The target is an LpdD-like chaperone-like domain-containing protein from a Clostridiales bacterium.

Target sequence: MSYINCFELTAGKPPYKLFASVSGTFQGINIYVGGGTDPHIGSVAISIPRASLEDPNKRSCTTSVFNCIGHKDDIVAKIFSEAVCIKYDCVVTVSAGIHIDNASSDQIDEIKKISKDLLNSLLIELEKHARKGEQK

Starting nanobody, numbered sequentially along the chain like the target: EVQLVESGGGLVQPGGSLRLSCAASGFPFSQAYMSWVRQAPGKGLEWVSYIGRTLTLINYADSVKGRFTISRDNSKNTLYLQMNSLRAEDTASYYCARLMVMTREPDVWGQGTLVTVSS

In silico complex, binder last:
Amino acid sequence: MSYINCFELTAGKPPYKLFASVSGTFQGINIYVGGGTDPHIGSVAISIPRASLEDPNKRSCTTSVFNCIGHKDDIVAKIFSEAVCIKYDCVVTVSAGIHIDNASSDQIDEIKKISKDLLNSLLIELEKHARKGEQK
Amino acid sequence: EVQLVESGGGLVQPGGSLRLSCAASGFPFSQAYMSWVRQAPGKGLEWVSYIGRTLTLINYADSVKGRFTISRDNSKNTLYLQMNSLRAEDTASYYCARLMVMTREPDVWGQGTLVTVSS
């Protein structure tokens, strides 16, 4: 009786170590992306799948983003939420909070790079969990 | 209470057609991945098809591609399986199932409807 599937992944090294915690239901996938020196919650995104307005044979999504006061993790929350929603055709929520004290623009760019690596790893791991009917 | 109730099974000759229905209740049907799974007499379960919440995500087992069509009507909370060009090896109990989105594993099952393809 497990109604929630869960796994975790990491990418990068301190102080740029990021992690994703992923859980799923029949309706959707919920993700937390945290990291740096003081992980927190700075942004939440929700994506709802739809057909693309430009090409009805392609998947798209509609995303709403909420930023906590003083936080700008919305780019990470949105990128993860939209990518997973489009690929898995389900509701996706992502909360994100990555903190590095006094981050330079170079450090911010490194975090963005590691975030992409984490997202790619997450999509690979989700594909391992997904079955096209070869399992019961 | 979450329920899935299949109907439309019966006896049909090879080359014939049947349409199965699955009435869903007790959950937001339009938000769920749904599937058909079958079990031939004395055999294990065999996945047949699934459909996501948008119609851009539909897949079939190789054994039924081109012959079976899965569809859904969210206004009626109903899943369908149109089975054409039926063969003796399609004889099975056919089950409607709701899937976990991440694993595509069934978490709710119907009771099944029997399809017999025989002369």

All structures and outcomes described here were predicted by computation and judged at the binding interface, not measured.

The first mutant had tyrosine in place of Arg53, a CDR2 residue that lay against the target's Pro49 and Asp89 and hydrogen-bonded to Asp89 through its backbone. It came out ahead in the prediction and became the parent, the design on which further mutations were made. Tyr53 kept those contacts and added the target's Ile48 and Val91, probably because a flat ring could cover more of this nonpolar patch.

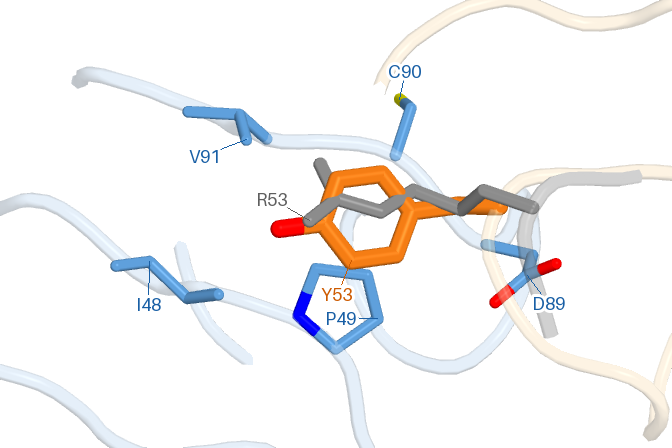
Tyrosine (orange) in place of the binder's Arg53 (gray), with the target's Ile48, Pro49, Asp89 and Val91 in blue. The close-ups each come from a single predicted structure, whose polar contacts are dashed; a bond that most other predictions lack is treated as absent in the text.

The next mutant carried leucine in place of Tyr33 in CDR1 and isoleucine in place of Met102 in CDR3. Tyr33 had hydrogen-bonded to the backbone of the target's Tyr88, while Met102 sat among the target's Asn5, Phe7, Leu126 and His129. The modelled interface improved, and both mutations were carried forward. Leu33 gave up the hydrogen bond, but Ile102 kept methionine's neighbors and added the target's Gly24 and Ile29. The branched side chain may have filled this largely hydrophobic pocket better, although neither mutation was tried alone.

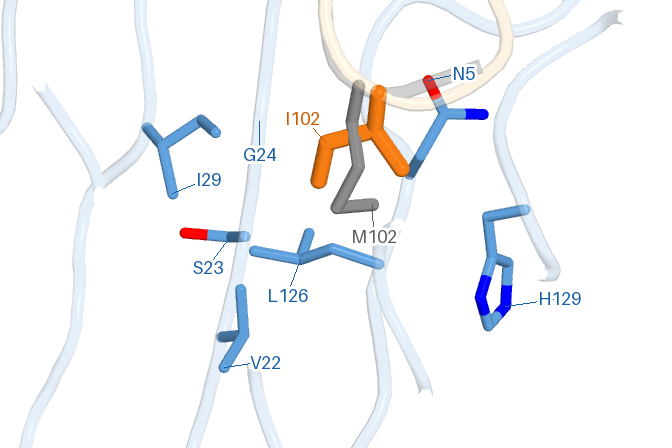
Isoleucine in place of the binder's Met102, with the target's Asn5, Gly24, Ile29, Leu126 and His129.

Proline in place of Gly52 in CDR2 was combined with tyrosine in place of Asp107 in CDR3. The old residues had only grazed the target's Asp89 and Phe26, respectively. This mutant ranked far lower than the parent and could not be placed reliably on the target. Proline may have distorted CDR2, but there were no dependable contacts to explain the result.

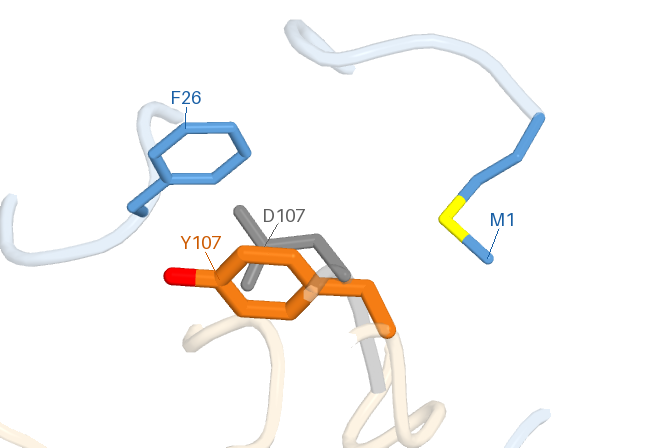
Tyrosine in place of the binder's Asp107, with the target's Met1 and Phe26.

Another mutant had phenylalanine in place of Leu57, a CDR2 residue resting against the target's Asp89. It scored about level with the parent and was not kept. The ring also reached the target's Arg59 and Tyr88, so a wider contact was evidently not enough to bring a gain.

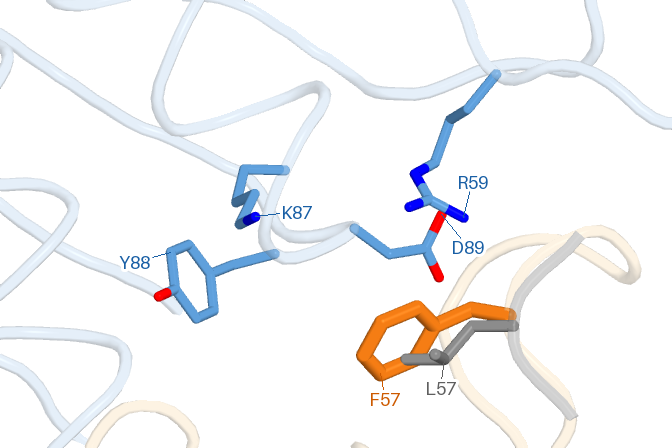
Phenylalanine in place of the binder's Leu57, with the target's Arg59, Tyr88 and Asp89.

Next came tyrosine in place of Gln31 in CDR1 and leucine in place of Met100 in CDR3. Gln31 had hydrogen-bonded to the target's Gln27, and Met100 had stretched across the target's Tyr3, Thr25 and Phe26. The modelled interaction got weaker. Tyr31 still touched Gln27 but made no hydrogen bond, and the shorter Leu100 no longer reached Phe26. Either loss could have been responsible.

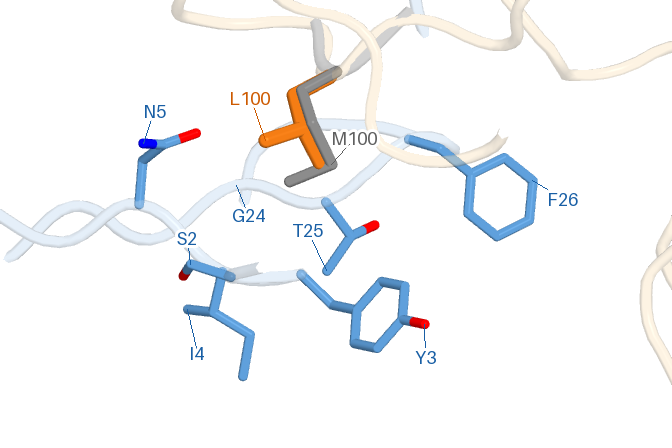
Leucine in place of the binder's Met100, with the target's Tyr3, Thr25 and Phe26.

The following mutant had arginine back in place of Tyr53, along with asparagine in place of Asp107. Tyr53 had covered the target's Ile48, Pro49, Asp89 and Val91, whereas Asp107 only brushed the target's Phe26. The pair ranked higher and became the new parent. Arg53 gave up Ile48 and Val91, and Asn107 lay loosely near the target's first three residues and Phe26. Elsewhere, the target's Glu134 gained a salt bridge from the binder's Arg104 and a hydrogen bond from the binder's Tyr50. Since tyrosine had earlier outranked arginine at position 53, removing the negative charge at 107 may have helped the binder settle near Glu134, though that mutation was not isolated.

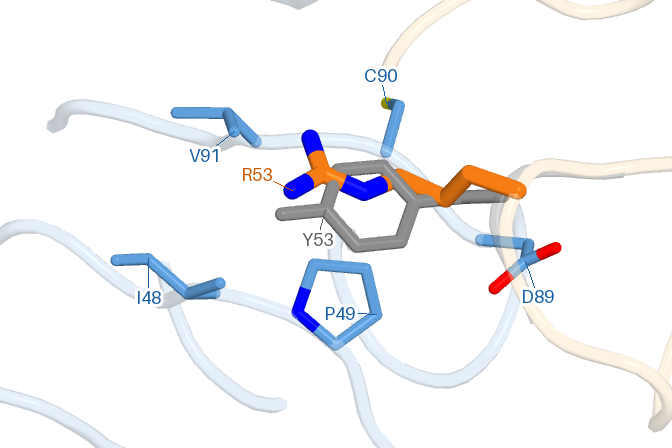
Arginine in place of the binder's Tyr53, with the target's Ile48, Pro49, Asp89 and Val91.

Aspartate in place of Gly52 was then paired with serine in place of Thr103 in CDR3. Gly52 lay just beside the target's Asp89, while Thr103 touched the target's Asn5 and shared a backbone hydrogen bond with its Gly133. The modelled interface deteriorated sharply. Asp52 formed a salt bridge with the target's Arg59 but brought a negative charge close to Asp89, and the binder's Thr54 and Thr56 lost contacts. Ser103 hydrogen-bonded to Asn5 but lost the link to Gly133. Repulsion and crowding in CDR2 plausibly outweighed the new bonds.

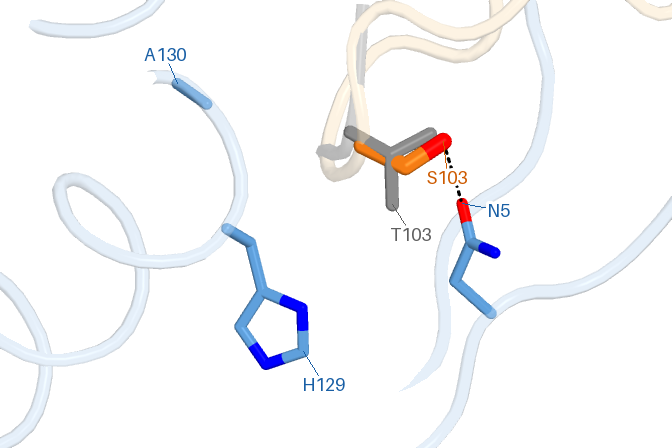
Serine in place of the binder's Thr103, with the target's Asn5, His129 and Ala130.

A single mutation put alanine in place of Thr56. This CDR2 threonine had touched the target's Ala51, Lys58 and Arg59, hydrogen-bonding to Arg59 through both side chain and backbone. The mutant scored below the parent. Ala56 kept the backbone bond but lost the side-chain bond and the contacts with Ala51 and Lys58, suggesting that threonine's hydroxyl and shape were both useful.

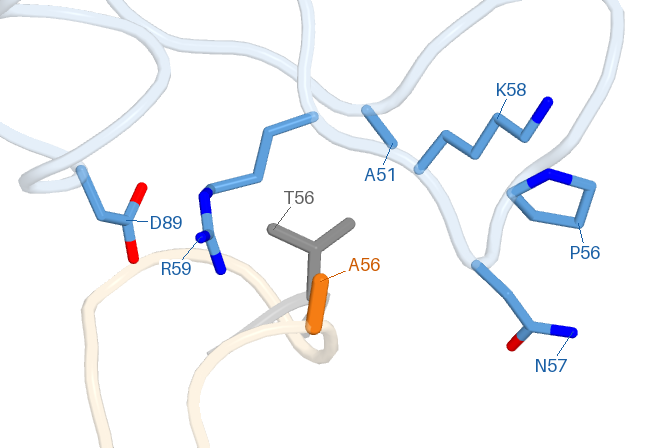
Alanine in place of the binder's Thr56, with the target's Ala51, Lys58 and Arg59.

Arginine in place of the same Thr56 was tried with asparagine in place of Met100, which in this parent spanned the target's Tyr3, Ile4, Thr25 and Phe26. The mutant came out far behind in the prediction. Arg56 hydrogen-bonded to the backbone of the target's Pro56 but lacked threonine's side-chain bond to Arg59. Asn100 made only glancing contacts, and the binder's Val101 lost its backbone bond to the target's Thr25. A short polar residue probably suited this aromatic patch poorly, though the damage may have been shared.

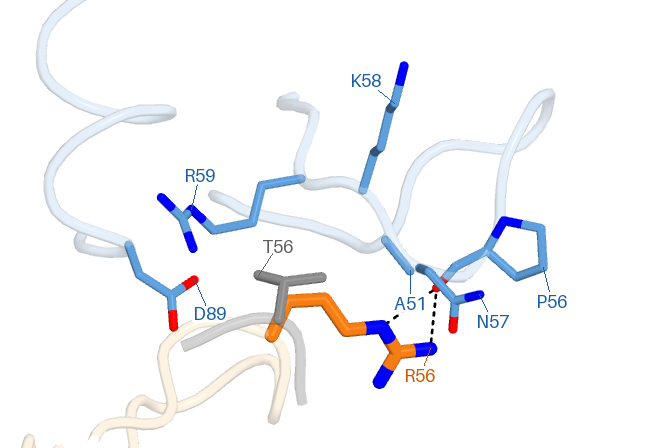
Arginine in place of the binder's Thr56, with the target's Pro56, Asn57 and Arg59.

Glutamine in place of Glu105 altered a CDR3 residue that only skimmed the target's Gly133 and Lys136. The ranking was essentially unchanged, and the parent stayed. Gln105 remained at the margin near Gly133, where the charge seemed to matter little, and the binder's Thr103 lost its backbone bond to that glycine without evident cost.

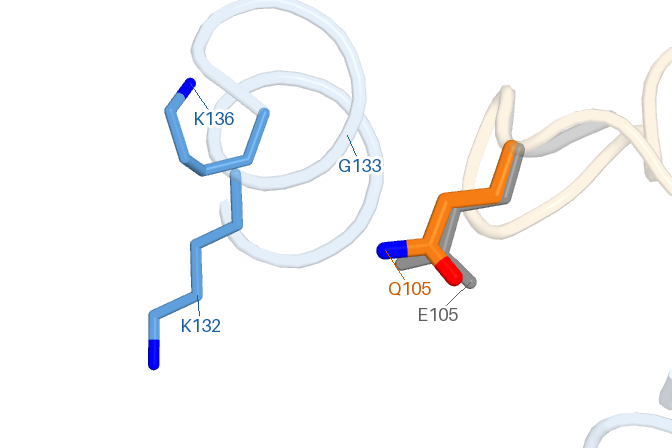
Glutamine in place of the binder's Glu105, with the target's Gly133 and Lys136.

Another mutant combined methionine in place of Leu57, the neighbor of the target's Asp89, with alanine in place of Val101 in CDR3. Val101 had nestled among the target's Phe26, Gly28, Ile29 and Cys90, with a backbone bond to its Thr25. The mutant came out roughly even in the prediction and was set aside. Ala101 lost Phe26 and Ile29 but kept the backbone bond, while Met57 added the target's Arg59 and Tyr88. Either both changes were tolerated or they offset each other.

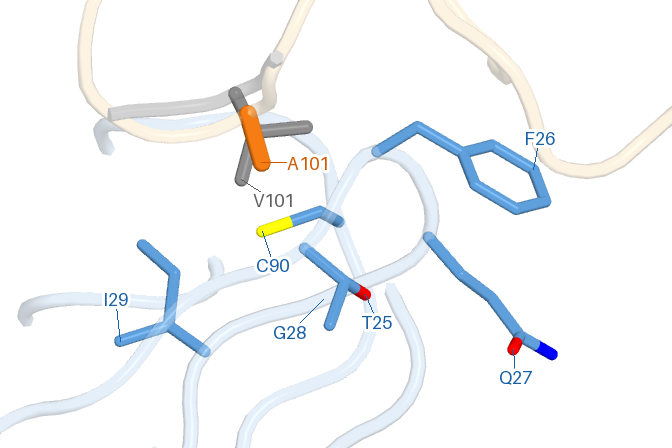
Alanine in place of the binder's Val101, with the target's Thr25, Phe26, Ile29 and Cys90.

Histidine in place of Arg53, which lay against the target's Pro49 and Asp89, was joined by leucine in place of Met100, which lay across the target's Tyr3, Ile4, Thr25 and Phe26. The modelled interaction got much weaker. His53 retained arginine's contacts, though probably not its positive charge, while Leu100 lost Ile4 and Phe26. Leucine had now featured in two lower-ranking mutants, hinting that methionine's reach mattered.

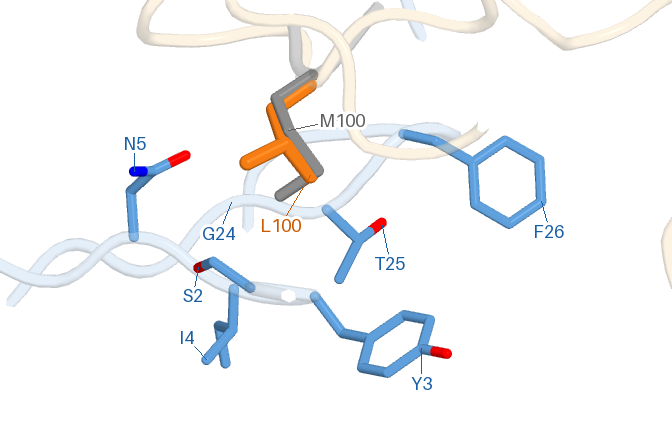
Leucine in place of the binder's Met100, with the target's Tyr3, Ile4, Thr25 and Phe26.

The next mutations were isoleucine in place of Leu57, beside the target's Asp89, and tyrosine in place of Arg98, a CDR3 residue against the target's Phe26. Together they scored far below the parent. Ile57 added the target's Arg59, and Tyr98 kept Phe26 and hydrogen-bonded to the target's Gln27. However, the binder's Gln31 lost its hold on Gln27, and its Pro28 slipped off Phe26. The ring may have displaced CDR1, although isoleucine could not be cleared of blame.

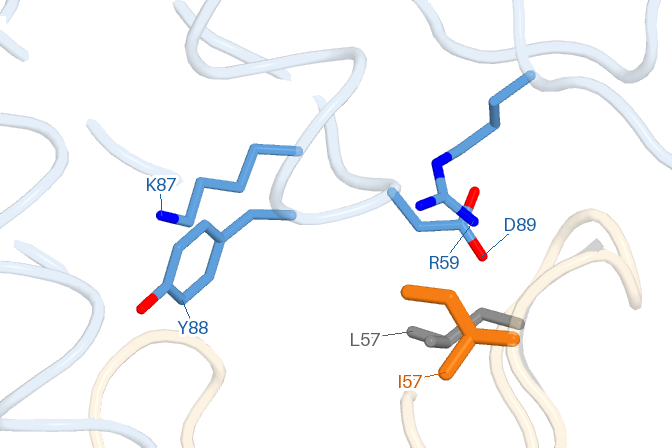
Isoleucine in place of the binder's Leu57, with the target's Arg59 and Asp89.

Lysine in place of Arg53 was tested with serine in place of Arg104 in CDR3. Arg53 had touched the target's Pro49 and Asp89, and Arg104 had lain against the target's Ala130 and formed the salt bridge to its Glu134. This mutant ranked much lower. Lys53 kept its backbone bond to Asp89 but no longer leaned on it. Ser104 reached neither of arginine's partners, and the binder's Tyr50 also lost its bond to Glu134, so the undoing of this polar cluster was a likely contributor.

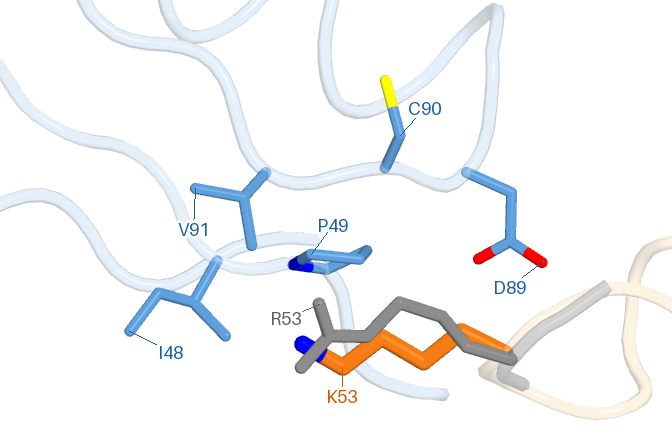
Lysine in place of the binder's Arg53, with the target's Pro49 and Asp89.

Leucine in place of Gly52, close to the target's Asp89, accompanied aspartate in place of Thr103, which touched the target's Asn5 and Gly133. The modelled interface deteriorated greatly. Asp103 kept the backbone bond to Gly133, hydrogen-bonded to Asn5 and touched the target's His129. Leu52 contributed little contact, while the binder's Thr54 lost the target's Arg50 and its Thr56 lost the backbone bond to the target's Arg59. As with the earlier replacements of Gly52, the loop may have had no room for a side chain.

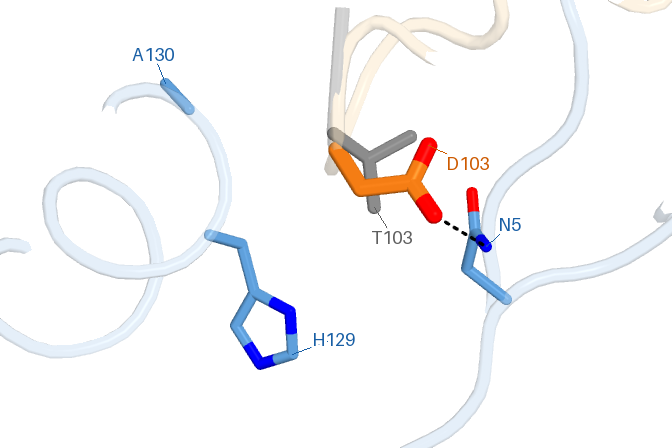
Aspartate in place of the binder's Thr103, with the target's Asn5, His129 and Ala130.

A further mutant had leucine in place of Arg104, the partner of the target's Ala130 and Glu134, and tyrosine in place of Glu105, loosely beside the target's Gly133 and Lys136. It fell far behind in the prediction. Tyr105 reached the target's Ser2, but Leu104 only grazed Gly133 and could form no salt bridge. That loss, shared with the serine mutant, was a plausible cause.

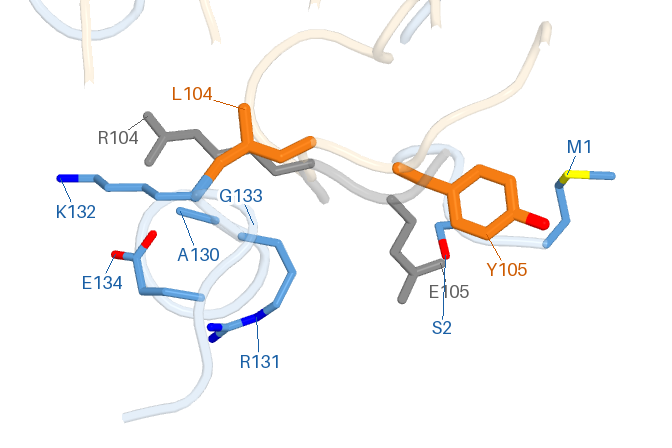
Leucine and tyrosine in place of the binder's Arg104 and Glu105, with the target's Ser2, Ala130, Gly133 and Glu134.

Isoleucine in place of Leu57, next to the target's Asp89, was also combined with arginine in place of Pro106, a CDR3 residue in slight contact with the target's Met1. The mutant scored far below the parent, and its position on the target was too uncertain for contacts to be read. Proline may have held CDR3 in shape, but both mutants containing Ile57 fared poorly, so the cause remained open.

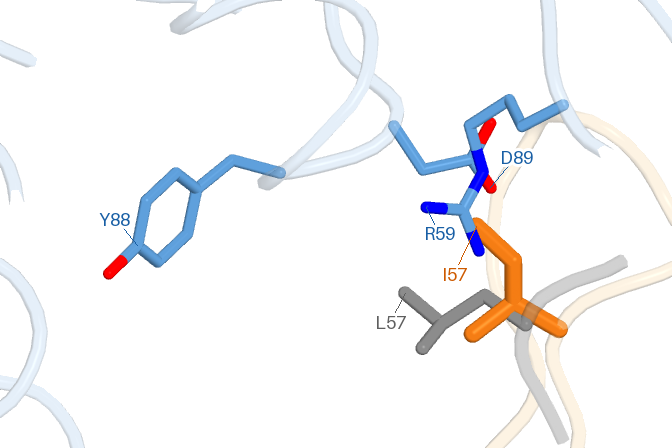
Isoleucine in place of the binder's Leu57, laid onto the parent's pose, with the target's Arg59, Tyr88 and Asp89.

The best design overall had leucine in place of Tyr33, isoleucine in place of Met102 and asparagine in place of Asp107. It ranked far higher than the starting nanobody, and its interface was predicted with confidence.

Final sequence: EVQLVESGGGLVQPGGSLRLSCAASGFPFSQALMSWVRQAPGKGLEWVSYIGRTLTLINYADSVKGRFTISRDNSKNTLYLQMNSLRAEDTASYYCARLMVITREPNVWGQGTLVTVSS

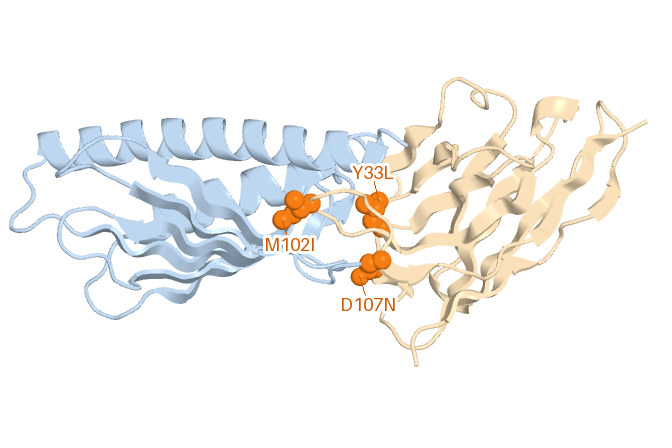
The final complex, with the target in pale blue, the binder in pale orange and the side chains that differ from the start as orange spheres.

Against this target, the predictions favored a CDR3 with a long nonpolar side chain at 100 across the target's Tyr3 and Phe26, a backbone bond from 101 to the target's Thr25, and isoleucine at 102 in the pocket lined by the target's Phe7, Ile29 and Leu126. They also favored arginine at 104 for the target's Glu134, and neutral asparagine at 107. In CDR2 they favored glycine at 52, arginine or tyrosine at 53, and threonines at 54 and 56 bonding to the target's Asp89 and Arg59. The binder's Pro28, Gln31 and Arg98 held the target's Phe26 and Gln27.

The predictions disfavored alanine at 56, any side chain tried at 52, shorter residues at 100 and loss of the charge at 104, while extra contacts from 57 brought no gain. Apart from the single mutations at 53, 56, 57 and 105, these preferences were inferred from paired mutations or from modelled contacts alone.